Side-chain changes in a minibinder against Barnesiella dephospho-CoA kinase

The target was dephospho-CoA kinase from Barnesiella.

Target sequence: MKRIGITGGIGSGKSVVSNLLRVMGYRVYDTDSEARRLMNTLPQLKAKLCQTFGDDIYAGGTLDRPLLASRVFGHPEQIARLNALVHPAVREDFDRWSQGVRGEFCFVESAILYESHLDRQVDEVWLVTAPESLRIERVQQRSGLSADEVKRRIAAQQGEEERCRQATHVICNDGRESLIATVLSLLNRSR

Starting binder sequence: SKREEFSERVLKLLIKLWYKNKEFALMILGDEDKKEGEKVKTPEELEKFFRKIVEEMIEFLEQR

Modelled complex:
């Protein structure tokens, strides 16, 4: 069984690819939702988060995400401490989850596939891209942010060209080519 | 056959997706197929539309 990482920058549409794969019957591990689950369910992770960020982040019984965010936002060292706890837990959980999957493929979707080192646990990386102008338009329509704010967020994401070189396959989600035909072609090539 | 099983599976998924979220079903197609799909009005037209698309995809994949 082959494990495939799906990644892409803001406004690229990586979730469209993941949703299409789910409709086709494939299992896709959503790192954002699963990370949230792990922070609420793993006793050792919860203990380390409390030691690092304060016990009050669980005062209501579940993780107070706004409170945790307030303690790490704008503090790169605190973000690094959070990531050092969460990323290994996600990698271990994905590995366990993937062992329970039946069939030819399973997938993991992550905006931070390389940064979290989750790329080391997959056989292929599929990078979803789109032209910058289209990415800006998509994010503006969903968020209400200005074009300048969206451009700043895109610029803050690391090197699109380097990611393209590292990826096994690149999917351009610009609406001109059939996305389903592209995905089916890649699945056939990956067998 | 694997070809027929694949064809039928993809057809069923596309039709299911159309009834669940037509906008998404059209979005995953190329621009020309999207334009044709916007004209579809009946279940019979929908099956014919997607059956043609699936046949074209399979032919493309078999030539690679």

All structures and changes in binding described here were computed, and none was measured.

1. The starting design served as the first reference. F24Y added a hydroxyl to a ring in binder helix 2 that lay against target V16, N19 and L20. Predicted binding was reduced. The variant could not be placed reliably on the target, so its contacts were unknown; the longer ring may have been hard to accommodate.

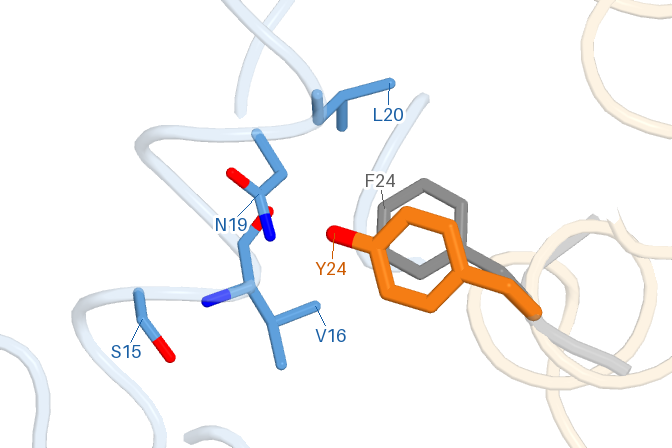
F24Y laid onto the earlier design's pose, with the old side chain in gray, the new one in orange and target S15, V16, N19 and L20 in blue. Only one of the repeated predictions is pictured each time, with dashes for its possible hydrogen bonds; some don't hold up in repeat predictions, and the text doesn't count them.

2. M57Q replaced a methionine in binder helix 4 that rested on target I180 and A181. The variant was a poorer predicted binder. No dependable model of the complex emerged, but a polar amide probably suited this nonpolar patch less well than methionine did.

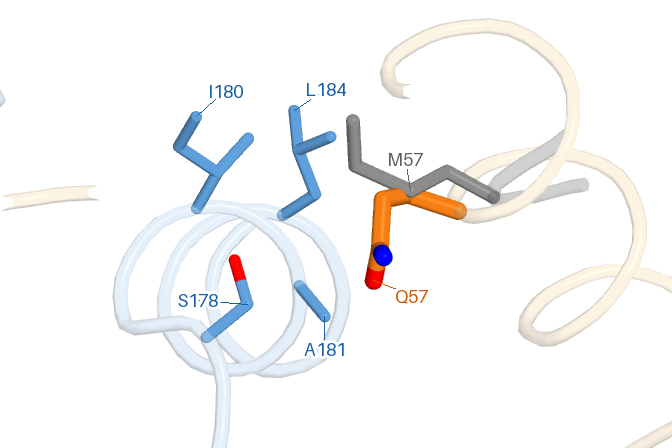
M57Q beside target S178, I180, A181 and L184.

3. L61K, a turn further along helix 4, changed a leucine in contact with target L184 and S185. The result was a predicted loss. The binding geometry was uncertain, although trading a hydrophobic partner of target L184 for a charged one was a plausible cause.

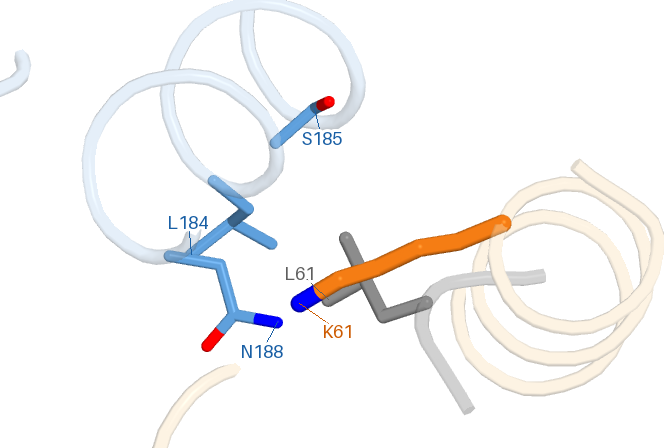
L61K with target L184, S185 and N188.

4. L29G removed a binder loop side chain that only grazed target G175, E177, S178 and I180. This design was predicted to bind worse. It had no reliable placement, and the faint original contacts explained little. Glycine may have loosened the loop next to binder I28, whose backbone hydrogen-bonded to those of target L179 and I180.

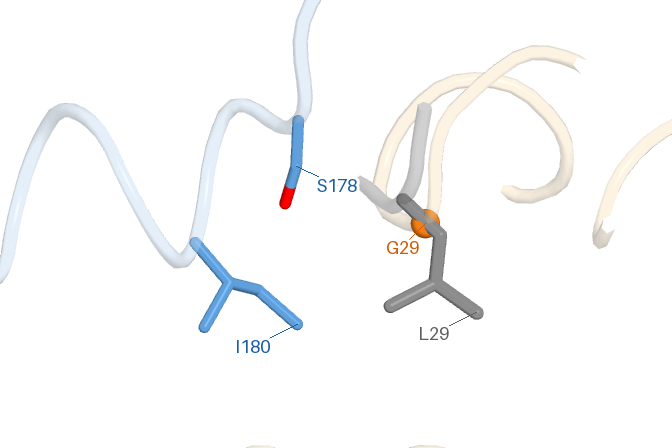
L29G near target S178 and I180.

5. D31L put leucine in place of an aspartate in binder helix 3 that leaned on target R176. Predicted binding was reduced, and the starting design remained the reference. The model was too uncertain to show new contacts; an acidic residue may have been a more suitable neighbor for the arginine.

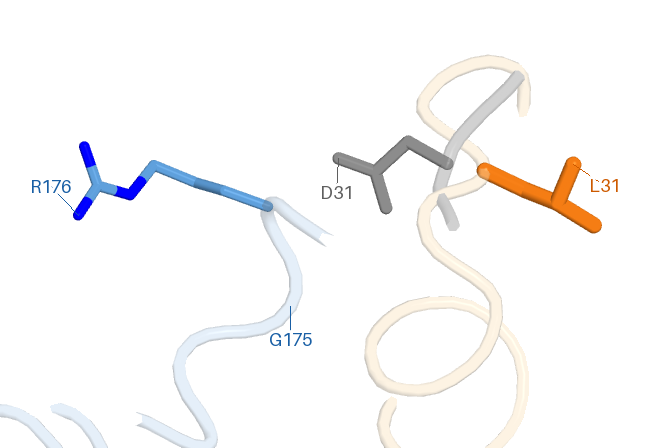
D31L next to target G175 and R176.

6. F24D exchanged the ring lying on target V16, N19 and L20 for a short acidic side chain. Predicted binding was improved, and the variant became the reference. Binder D24 still touched target V16 and formed a salt bridge with target R142, a charge pairing that neither phenylalanine nor tyrosine could offer and a likely source of the gain. The binder also shifted: its L14 moved from target I180 to V23, its I28 reached target L20, and its L13 and L61 left target M24 and S185, respectively.

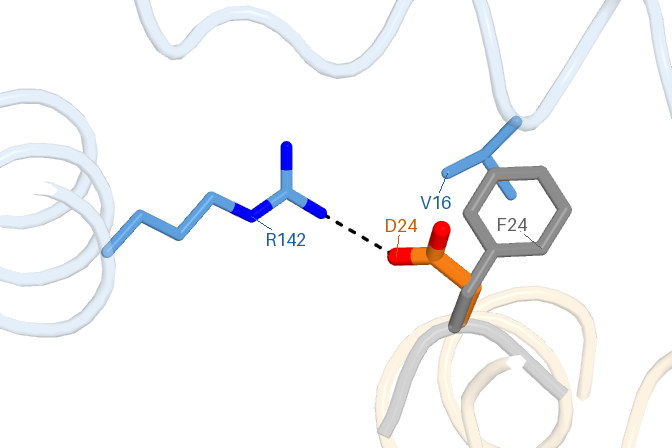
F24D with target V16 and R142, the old binder laid onto the new pose.

7. D31E lengthened the acidic side chain resting on target R176 by a methylene group. This step brought a predicted gain and was carried forward. Binder E31 only brushed target G175 and R176, so the contacts did not explain the result. Unlike leucine, glutamate preserved the negative charge, and perhaps positioned it better than aspartate.

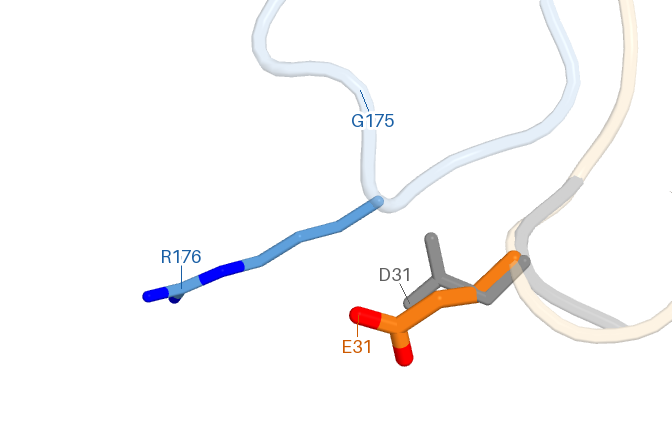
D31E alongside target G175 and R176.

8. F60I replaced a ring in binder helix 4 that sat against target L184. The variant was a better predicted binder and became the reference. Binder I60 contacted both A181 and L184 of the target, while binder R64 lost a hydrogen bond to target N188. The smaller, branched side chain probably fitted the target helix more snugly.

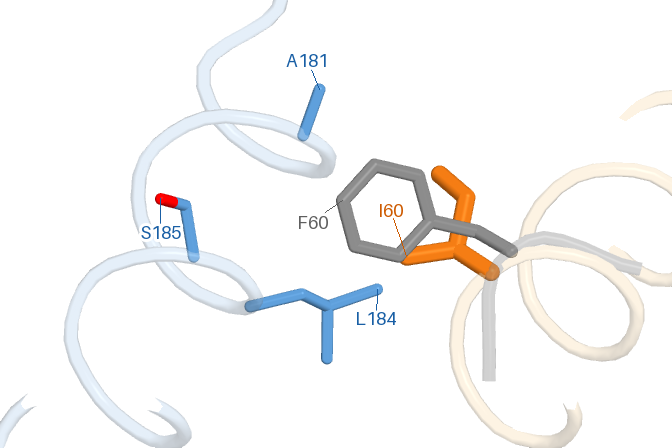
F60I facing target A181, L184 and S185.

9. D24Q/M27W altered binder helix 2, where D24 touched target V16 and paired with R142, and M27 lay against target V16, R138 and N173. The pair was predicted to bind worse and was not kept. Binder Q24 retained target V16 and hydrogen-bonded to N19, but lacked the salt bridge. Binder W27 spread over target L134, N173, D174 and G175, with a hydrogen bond to N173. Among other adjustments, binder I28 traded packing on target L20 for L179. Losing the charge pair may have outweighed the added contacts, but neither mutation was tested alone.

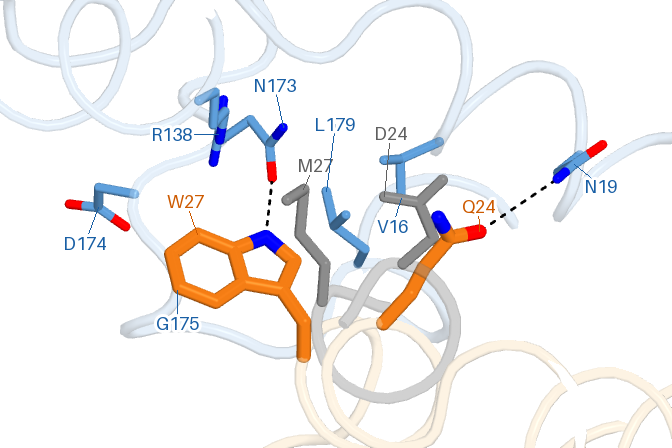
D24Q/M27W among target V16, N19, R138, N173, D174, G175 and L179.

10. K34R changed a lysine in binder helix 3 that had no lasting contact with the target. Predicted binding was essentially unchanged, and the reference kept its lysine. Binder R34 reached target G175 and hydrogen-bonded to its backbone. Such a bond may add little when it merely replaces one to water.

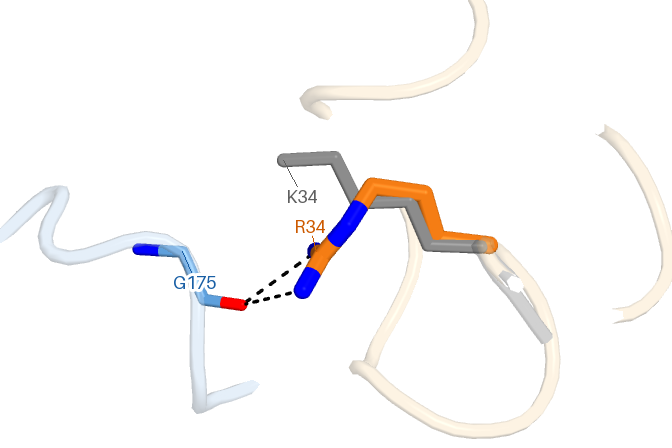
K34R and target G175.

11. L13M/G30Y changed a leucine in binder helix 1 that contacted target V23, and a loop glycine that skimmed target R176, E177 and S178. A large predicted loss followed, and both mutations were dropped. Binder M13 still met target V23, and Y30 lay along the same stretch of target loop, but a backbone hydrogen bond between binder E31 and target R176 disappeared. Glycine allows backbone angles that tyrosine disfavors, so the binder loop may have been distorted, although a cost from L13M could not be excluded.

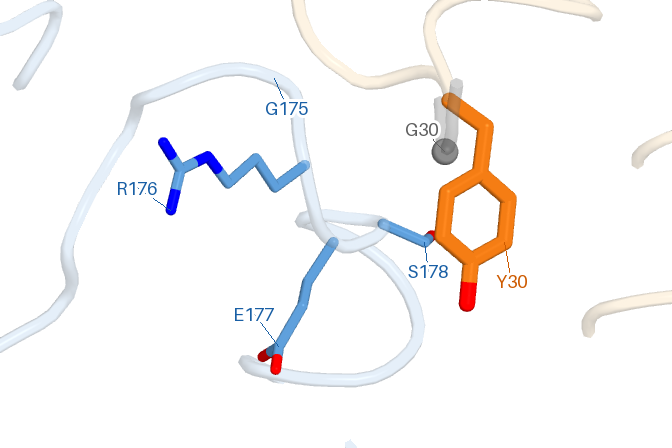
G30Y with target G175, R176, E177 and S178.

12. M57E introduced a carboxylate where the binder's methionine rested on target I180. Predicted binding was greatly reduced, so methionine stayed. Binder E57 still touched I180, but binder I28 lost its backbone hydrogen bond to that target residue and slid from target L20 to V16. Contacts along binder helix 1 also rearranged. Together with M57Q, this suggested that polar groups, which are costly to strip of water, were poorly tolerated here.

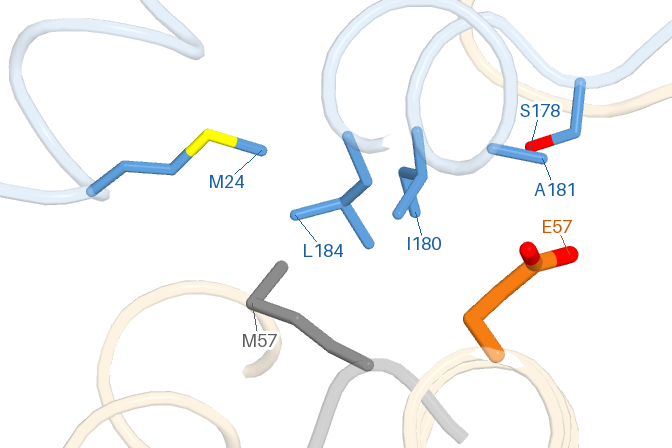
M57E amid target M24, S178, I180, A181 and L184.

13. M27Q placed an amide at the binder position lying against target V16, R138 and N173. The design was predicted to bind better and became the reference. Binder Q27 stayed against target V16 and N173 and added a hydrogen bond to the latter. The same substitution had given a predicted loss at binder position 57; here the amide had a polar partner, which probably made the difference.

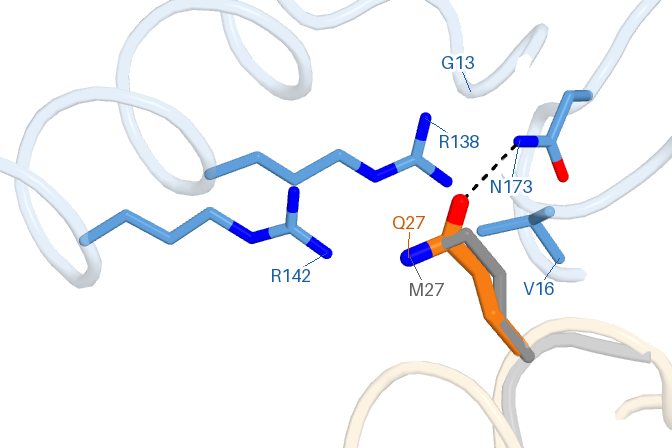
M27Q with target G13, V16, R138, R142 and N173.

14. I28L/K34R combined mutations in binder helices 2 and 3. I28 had contacted target L20 and I180 and bonded through its backbone to target L179 and I180, while K34 lightly touched target G175. Predicted binding was improved, and both mutations were carried forward. Binder L28 kept the isoleucine's interactions and added target V16, and binder R34 again bonded to the backbone of target G175. Elsewhere, binder R9 and I60 gained hydrogen bonds to target V23 and N188, respectively, and binder L61 reached target M24. Since K34R alone had been neutral in an earlier reference, the leucine's fit was the likelier cause, though the two may have cooperated.

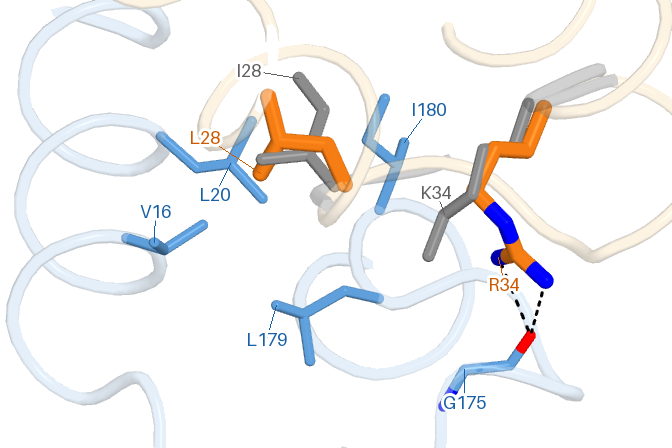
I28L/K34R beside target V16, L20, G175, L179 and I180.

15. E31D/I60E shortened the binder glutamate whose backbone bonded to target R176, and replaced the isoleucine that sat on target A181 and L184 and bonded to N188. The variant was a much poorer predicted binder and was set aside. Binder D31 kept the backbone bond, whereas E60 retained only target L184. Among other changes, binder M57 lost target L184 and binder R9 lost its bond to target V23. A charge on the nonpolar patch was probably costly, but E31D also reversed the predicted gain of step 7, so both could have contributed.

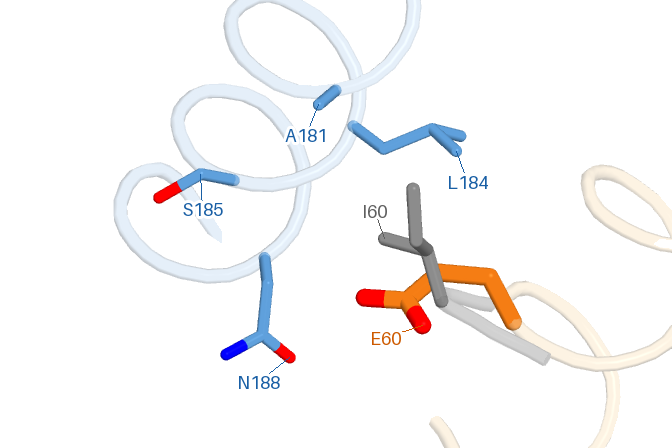
I60E near target A181, L184, S185 and N188.

The best design overall was that of step 14, which carried F24D/M27Q/I28L/D31E/K34R/F60I. It was predicted to bind far better than the starting design, and its interface was modelled with confidence.

Final binder sequence: SKREEFSERVLKLLIKLWYKNKEDALQLLGEEDRKEGEKVKTPEELEKFFRKIVEEMIEILEQR

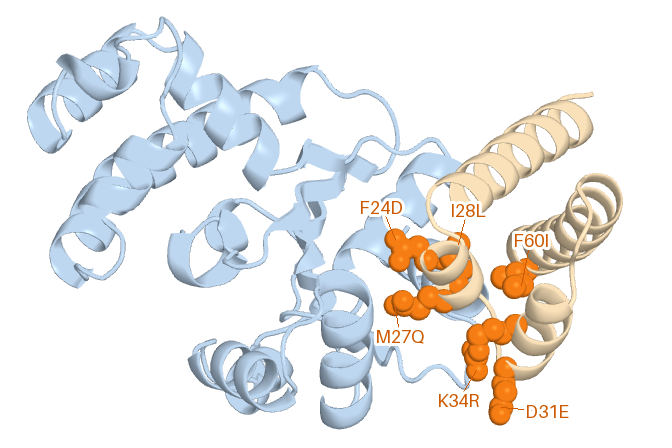
The whole final complex, with the target in pale blue, the binder in pale orange and the side chains that differ from the start as orange spheres.

The predictions favored a hydrophobic center with specific polar contacts beside it. In the final model, binder F6, V10, L13 and L14 covered target V23 and M24. Binder M57, I60 and L61 covered the patch formed by target I180, A181 and L184, where nonpolar side chains were preferred, with isoleucine ahead of phenylalanine at position 60. At binder position 28, leucine fitted among target V16, L20 and I180 while its backbone bonded to target L179 and I180.

Around that center, the predictions favored aspartate at binder position 24 to pair with target R142, glutamine at 27 to hydrogen-bond with target N173, and glutamate at 31 near target R176. Arginine at binder position 34 was tolerated but made no clear difference alone. The predictions argued against polar or charged side chains at binder positions 57 and 61, and probably 60, as well as aromatic rings at 24 and leucine at 31. They also favored leaving the binder loop intact, with leucine at 29 and, less certainly, glycine at 30.